Student: The target is a type II toxin-antitoxin system RelE/ParE family toxin from Flavobacterium: MDVFWSGNAQVNYLEVIEQIFEKWNLDIVLRFENQVKELIEKISQYNYICPSSKIVNLHRCIINEHTSLIYKLDGNIINVIDIIFNQSNHKF

The starting nanobody, numbered sequentially along its chain, is: QVQLVETGGGLVQPGGSLRLSCTASGFTLIIPLMTWYRQAPGKQRELVAVIIGRRDRTNYTDSVRGRFTISRDNTKNMVYLQMNSLKPEDTAVYYCNVDLSTSWGQGTQVTVSS

Predicted starting complex, target first:
């Protein structure tokens, strides 16, 4: 499947990586990036592996104890909508 | 997939400078981080420098801090490593990476010798 990142998702991915780097260290950043990559590969294999979010047709995947990935399926495209902190005031 | 090409290595005297370049291709999206690693003969590949995020935050291994500077051109998916005050212990093959451990270029040899 093809993977598309919305502009908002790209910006938030970078912000999350920067915050992890500032708060912890590079090793944690590298682990996080690998977790995201592995999760997207799993979604490509099992399109509905993650439960629905509060918003219809959006799915929320736990990346780790701190962060989640929001996606939807548009035909043969995985559309990454957002990357969020689990403990934030998010709508998902 | 991702193609990585490292250039700019060479032979230089101690105290000299080199500027390494890395071109990453096969991407159509933003690259969240880019790294430089090096591998000396008989040693494991070690992290040298990283550039992260939208604001180009950087970090360096202790042995190169203050001497090396990582930078990038996001419009061309290029990353650079400016190496100043080179020492014999900096001798290694230098690699860039944008995909943590799955794709590697051939690297560029840096040799610091009198």
């Amino acid at each position: 499947m093809d993977v598309f990142w919305s502009g908002n998702a790209q910006v938030n991915y970078l912000e999350v990586i920067e915050q992890i780097f500032e708060k912890w260290n590079l090793d944690i950043v590298l682990r996080f990036e690998n977790q995201v990559k592995e999760l997207i590969e799993k979604i490509s294999q099992y399109n509905y592996i993650c439960p629905s979010s509060k918003i219809v047709n959006l799915h929320r995947c736990i990346i780790n104890e701190h962060t989640s990935l929001i996606y939807k399926l548009d035909g043969n495209i995985i559309n990454v909508i957002d990357i969020i902190f689990n403990q934030s005031n998010h709508k998902f | 997939q991702v193609q990585l090409v490292e250039t700019g290595g060479g032979l230089v005297q101690p105290g000299g400078s080199l500027r390494l370049s890395c071109t990453a291709s096969g991407f159509t999206l933003i690259i969240p981080l880019m790294t430089w690693y090096r591998q000396a003969p008989g040693k494991q590949r070690e992290l040298v420098a990283v550039i992260i995020g939208r604001r180009d935050r950087t970090n360096y291994t202790d042995s190169v801090r203050g001497r090396f500077t990582i930078s990038r051109d996001n419009t061309k998916n290029m990353v650079y490593l400016q190496m100043n005050s080179l020492k014999p212990e900096d001798t290694a093959v230098y690699y860039c990476n944008v995909d943590l451990s799955t794709s590697w270029g051939q690297g560029t040899q840096v040799t610091v010798s009198s």

Tutor: All structures and effects of sequence changes here are inferred from computational predictions, not measured.

Student: What does L29A do? In the binder's CDR1, L29 rests against the target's W5.

Tutor: It is predicted to be neutral, so the starting sequence remains the working design. A29 has no stable contact, and the binder's R54 leaves target L14. The leucine's contact with W5 seems dispensable here.

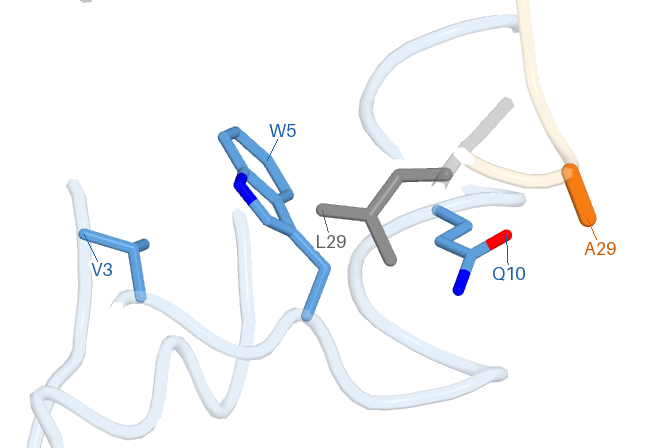
L29A near target V3, W5 and Q10, with the old side chain gray, the new one orange and target residues blue. In every panel, a dashed line is a polar contact in that particular model; the text counts only contacts that most of the models share.

Student: What about R55N in CDR2? The arginine forms salt bridges with target E15 and E18.

Tutor: Predicted affinity increases sharply, and this becomes the working design. N55 makes no lasting contact, while in CDR1, L29 gains target Q10 and I30 loses Q10 and L14. The contacts don't explain the gain, though the neighboring R54 can pair with the same glutamates, so a second arginine may be redundant.

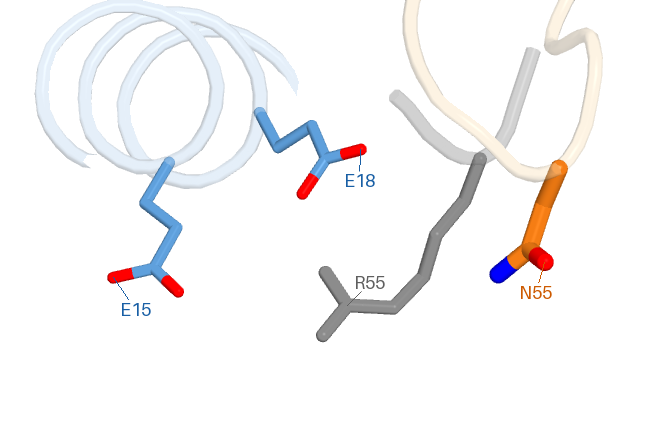
R55N with target E15 and E18.

Student: Next come G53A, R54Q and R57Y, all in CDR2. G53 grazes target L14 and E18, R54 lies on L14 and pairs with E15 and E18, and R57 rests on F21.

Tutor: This design underperforms badly in silico and is dropped. It has no reliable predicted pose. Removing two positive charges near an acidic patch could be responsible, as could crowding at 53, but the replacements can't be separated.

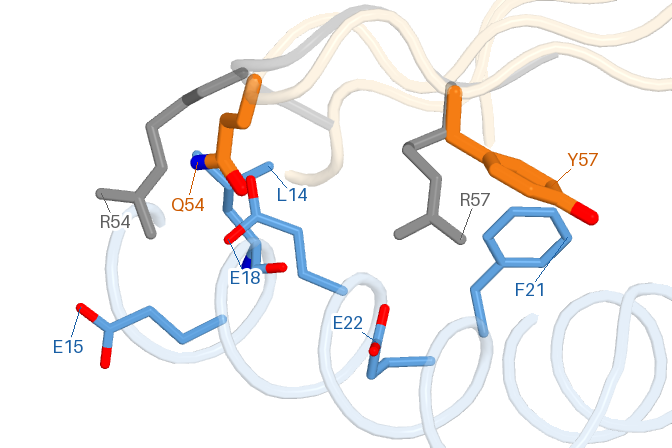
R54Q and R57Y laid onto the earlier design's pose, with target L14, E15, E18, F21 and E22.

Student: And L29G, now that the leucine sits against target Q10?

Tutor: That is predicted to be deleterious, so leucine stays. G29 only brushes Q10, and the binder's L100 loses its contact with target V36 and its backbone hydrogen bond to E33. Since alanine was tolerated earlier, glycine's flexibility may matter more than the missing bulk.

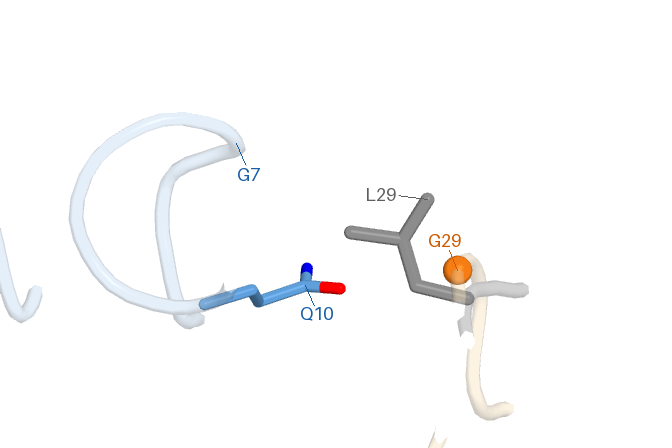
L29G with target G7 and Q10.

Student: What if that same leucine on Q10 grows, with L29F?

Tutor: Predicted affinity is essentially unchanged, and the working design keeps leucine. F29 lies against Q10 too, so the ring apparently adds nothing useful.

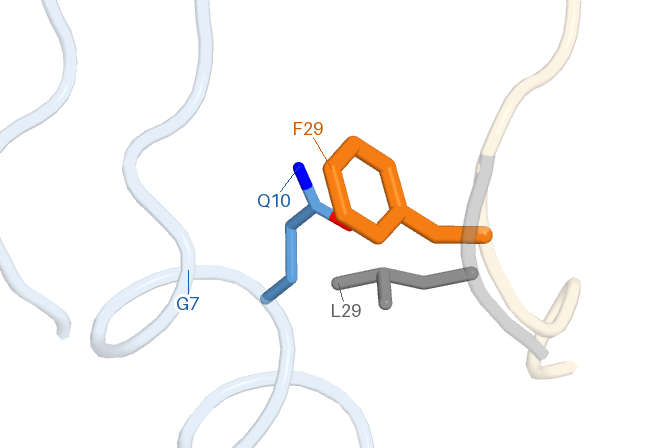
L29F with target G7 and Q10.

Student: In CDR3, D99 hydrogen-bonds to target Y13 and presses against both Y13 and E33. How does D99S fare?

Tutor: It outperforms the working design in silico and takes its place. S99 only skims E33, and the binder's L100 loses its backbone hydrogen bond to that residue. The aspartate held a negative charge close to E33, and relieving that repulsion probably outweighs the lost bonds.

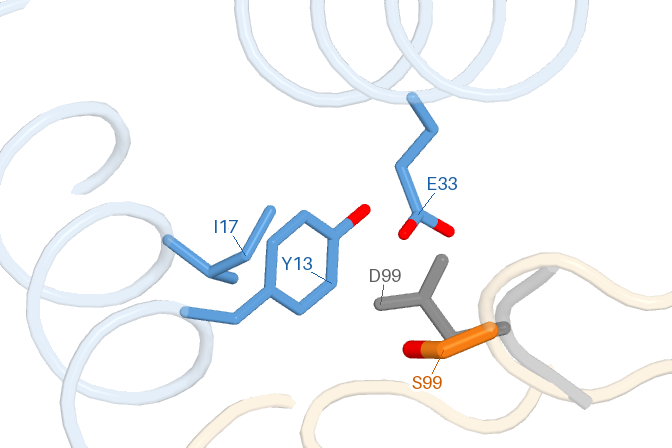
D99S with target Y13, I17 and E33.

Student: Then S99V, replacing the serine that skims E33?

Tutor: Predicted affinity decreases steeply, so serine stays. V99 sits against target Y13 and E33, and CDR1 shifts, gaining contacts with W5 and Q10 while its P32 loses I17. A branched, nonpolar group may fit poorly beside the glutamate's charge, despite the added contacts.

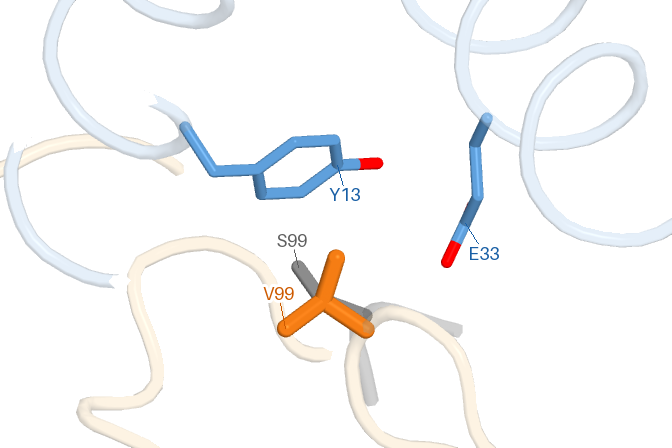
S99V with target Y13 and E33.

Student: What about L33I, R54Y and S99D together? The CDR1 residue L33 lightly touches target L26, V29, L30 and E33. R54 lies on L14 and forms a salt bridge with E18, and S99 skims E33.

Tutor: The combination is predicted to be strongly deleterious and is discarded. I33 rests on E33. Y54 keeps L14 and a backbone hydrogen bond to E18, but the salt bridge passes to the binder's R57. D99 regains Y13 along with the repulsion from E33. That repulsion likely contributes, given the earlier comparison with serine, though the other replacements may too.

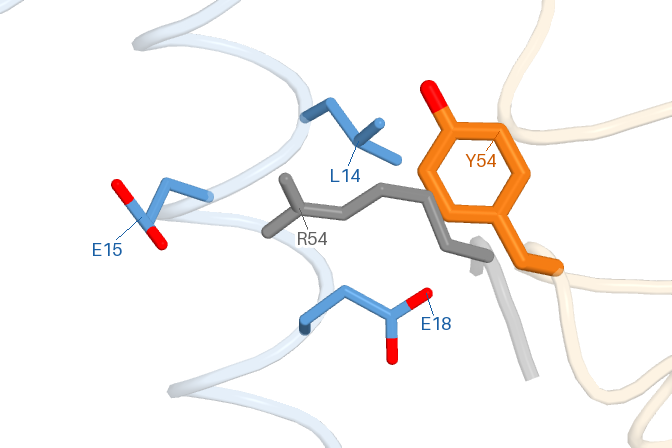
R54Y with target L14, E15 and E18.

Student: L100 in CDR3 nestles among target W5, Y13, V36 and K37. What happens with L100H?

Tutor: It underperforms in silico, and leucine is retained. H100 keeps W5 and Y13 but loses V36 and K37. The binder's V98 gains a backbone hydrogen bond to K37, while R57 loses its salt bridge with E22. A flat, polar ring probably fills this largely hydrophobic site less well.

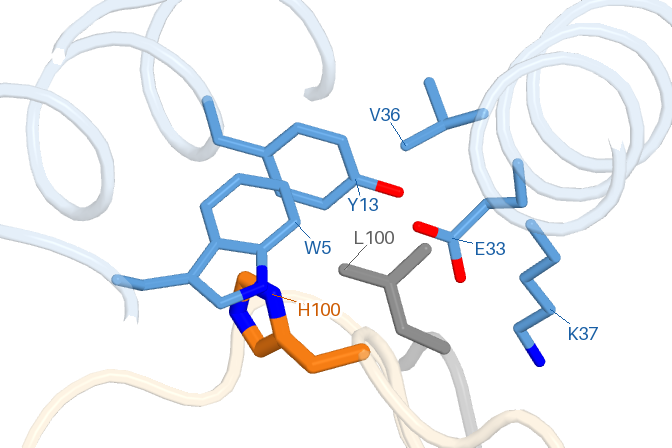
L100H with target W5, Y13, E33, V36 and K37.

Student: Now I31L, P32A and T102N. In CDR1, I31 has no stable contact and P32 lies on target Y13, L14 and I17. In CDR3, T102 grazes K37.

Tutor: Together they are predicted to be beneficial, and all three enter the working design. Each new residue touches much what its predecessor did. However, the binder's F27 now lies along target D2, V3 and F4, while L29 eases off Q10. Removing proline might let CDR1 settle against that strand, but no single replacement can be credited.

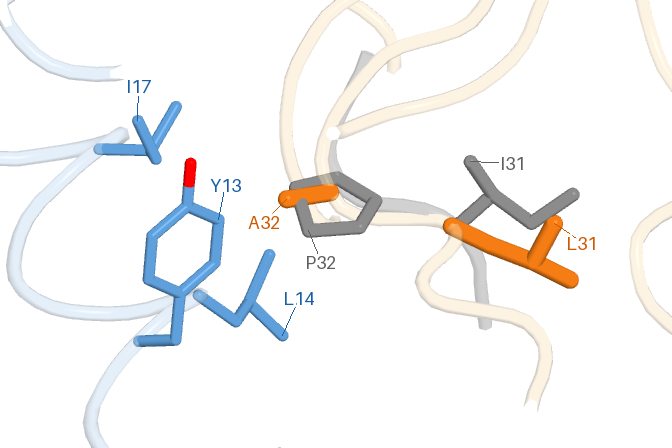
P32A and I31L with target Y13, L14 and I17.

Student: How about A32V, I52W and S99A? A32 sits on target Y13, L14 and I17, I52 in CDR2 rests on F21, and S99 now hydrogen-bonds to E33.

Tutor: Predicted affinity decreases greatly, and none is kept. V32 only brushes Q10 and L14, W52 contacts E18 and F21, and A99 cannot make the serine's hydrogen bond. The binder's F27 also leaves the target strand. Extra bulk may push the binder out of place, though the blame can't be apportioned.

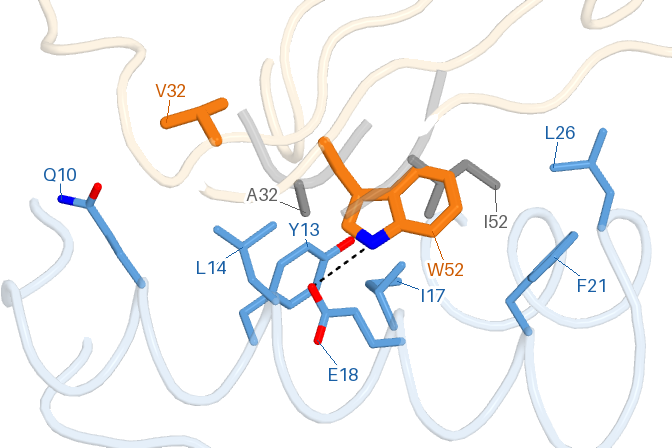
A32V and I52W with target Q10, Y13, L14, I17, E18, F21 and L26.

Student: And S99G alone, at that serine bonded to E33?

Tutor: The design underperforms in silico, so serine stays again. G99 makes only faint contact with target E33 and K37, although the binder's N102 gains a hydrogen bond to E41. Serine seems to suit this spot because it is small and uncharged yet can bond to the glutamate.

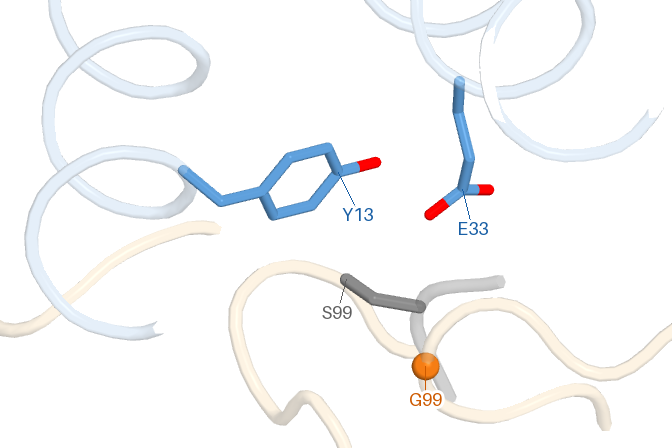
S99G with target Y13 and E33.

Student: What does L100K do? The leucine currently contacts target W5, Y13, E33, V36 and K37.

Tutor: It is predicted to be severely deleterious and is not adopted. K100 finds no stable partner, and the pose shifts: the binder's F27 leaves the strand, while its L33, L47 and N59 meet target L30, L26 and F21, respectively. As with histidine, a polar side chain appears ill suited to this site, and burying a charge would be especially costly.

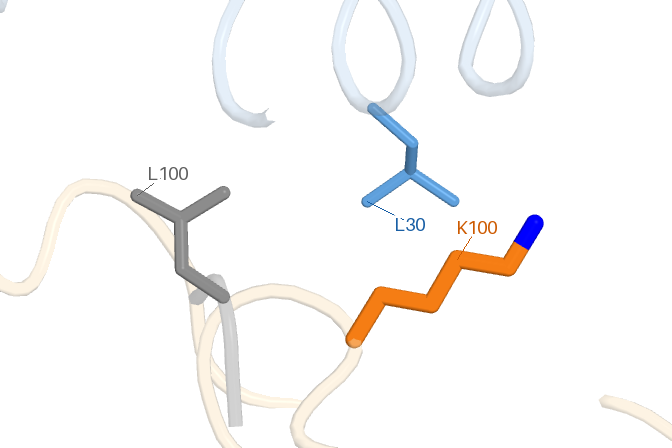
L100K, with the old binder laid onto the new pose and target L30 drawn.

Student: Back in CDR2, G53 grazes target L14 and E18. What about G53Y?

Tutor: Predicted affinity decreases substantially, so glycine remains. Y53 hardly reaches L14. The binder's L33 and R54 gain contacts with target V29 and E18, but F27 loses D2 and V3, and T28 loses W5. Accommodating a large ring here may tilt CDR1 away from the strand.

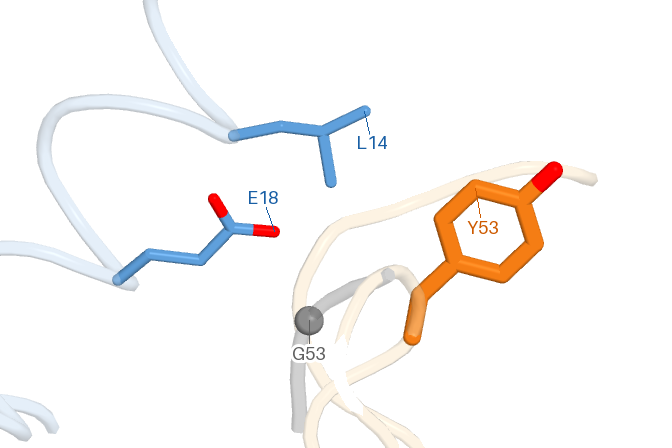
G53Y with target L14 and E18.

Student: What does L29F do in this working design, where the leucine only brushes target Q10?

Tutor: This time it is predicted to be deleterious, and leucine stays. F29 contacts target W5, Q10 and Y13, but the binder's F27 loses D2, V3 and F4. The same replacement was neutral before F27 reached the strand, which suggests the ring now displaces a more valuable contact.

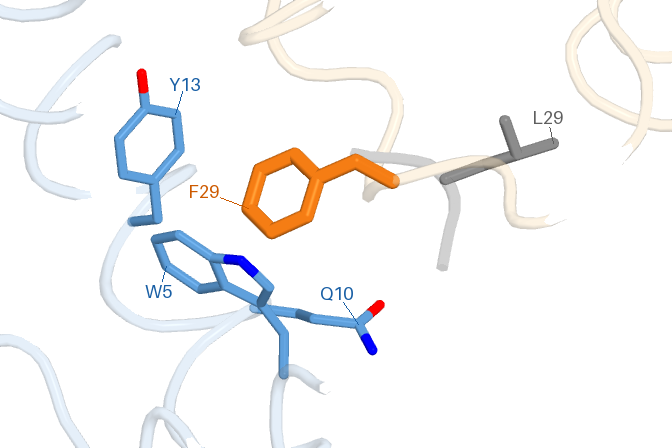
L29F with target W5, Q10 and Y13.

Student: And R57S? That CDR2 arginine rests on target F21 and forms a salt bridge with E22.

Tutor: The change is predicted to be neutral, and the working design keeps arginine. S57 still contacts F21, so the salt bridge seems to contribute little.

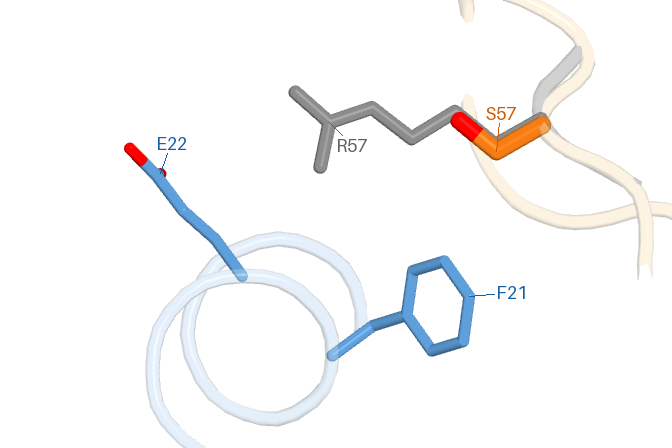
R57S with target F21 and E22.

Student: Which design is best overall?

Tutor: The one carrying I31L, P32A, R55N, D99S and T102N. It far outperforms the start in silico and has a confidently predicted interface. Its sequence is: QVQLVETGGGLVQPGGSLRLSCTASGFTLILALMTWYRQAPGKQRELVAVIIGRNDRTNYTDSVRGRFTISRDNTKNMVYLQMNSLKPEDTAVYYCNVSLSNSWGQGTQVTVSS

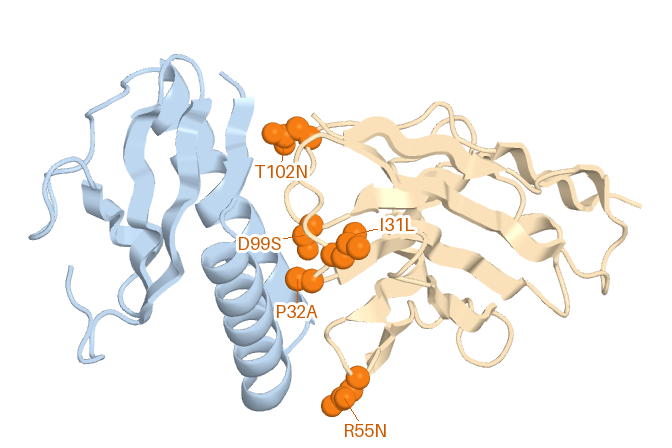
The final complex, with the target pale blue, the binder pale orange and side chains that differ from the start as orange spheres.

Student: So what does this target want from a binder?

Tutor: The predictions favor leucine at binder position 100, among target W5, Y13, V36 and K37, and a small, uncharged hydrogen-bond donor at 99, facing E33. In CDR1, the best design lays the aromatic F27 along the target's D2 to F4 strand, the nonpolar I30 against W5, Q10 and Y13, and the small A32 on Y13, L14 and I17. In CDR2, I52 covers target F21 and R54 pairs with E15 and E18, although none of these CDR1 or CDR2 residues was varied alone. Asparagine is favored over arginine at 55, and the charge at 57 looks optional.

The predictions argue against histidine or lysine at 100, aspartate, valine or glycine at 99, a large ring at 53, and glycine at 29. Bulk that pulls F27 off the target strand is also disfavored, even when it makes new contacts of its own.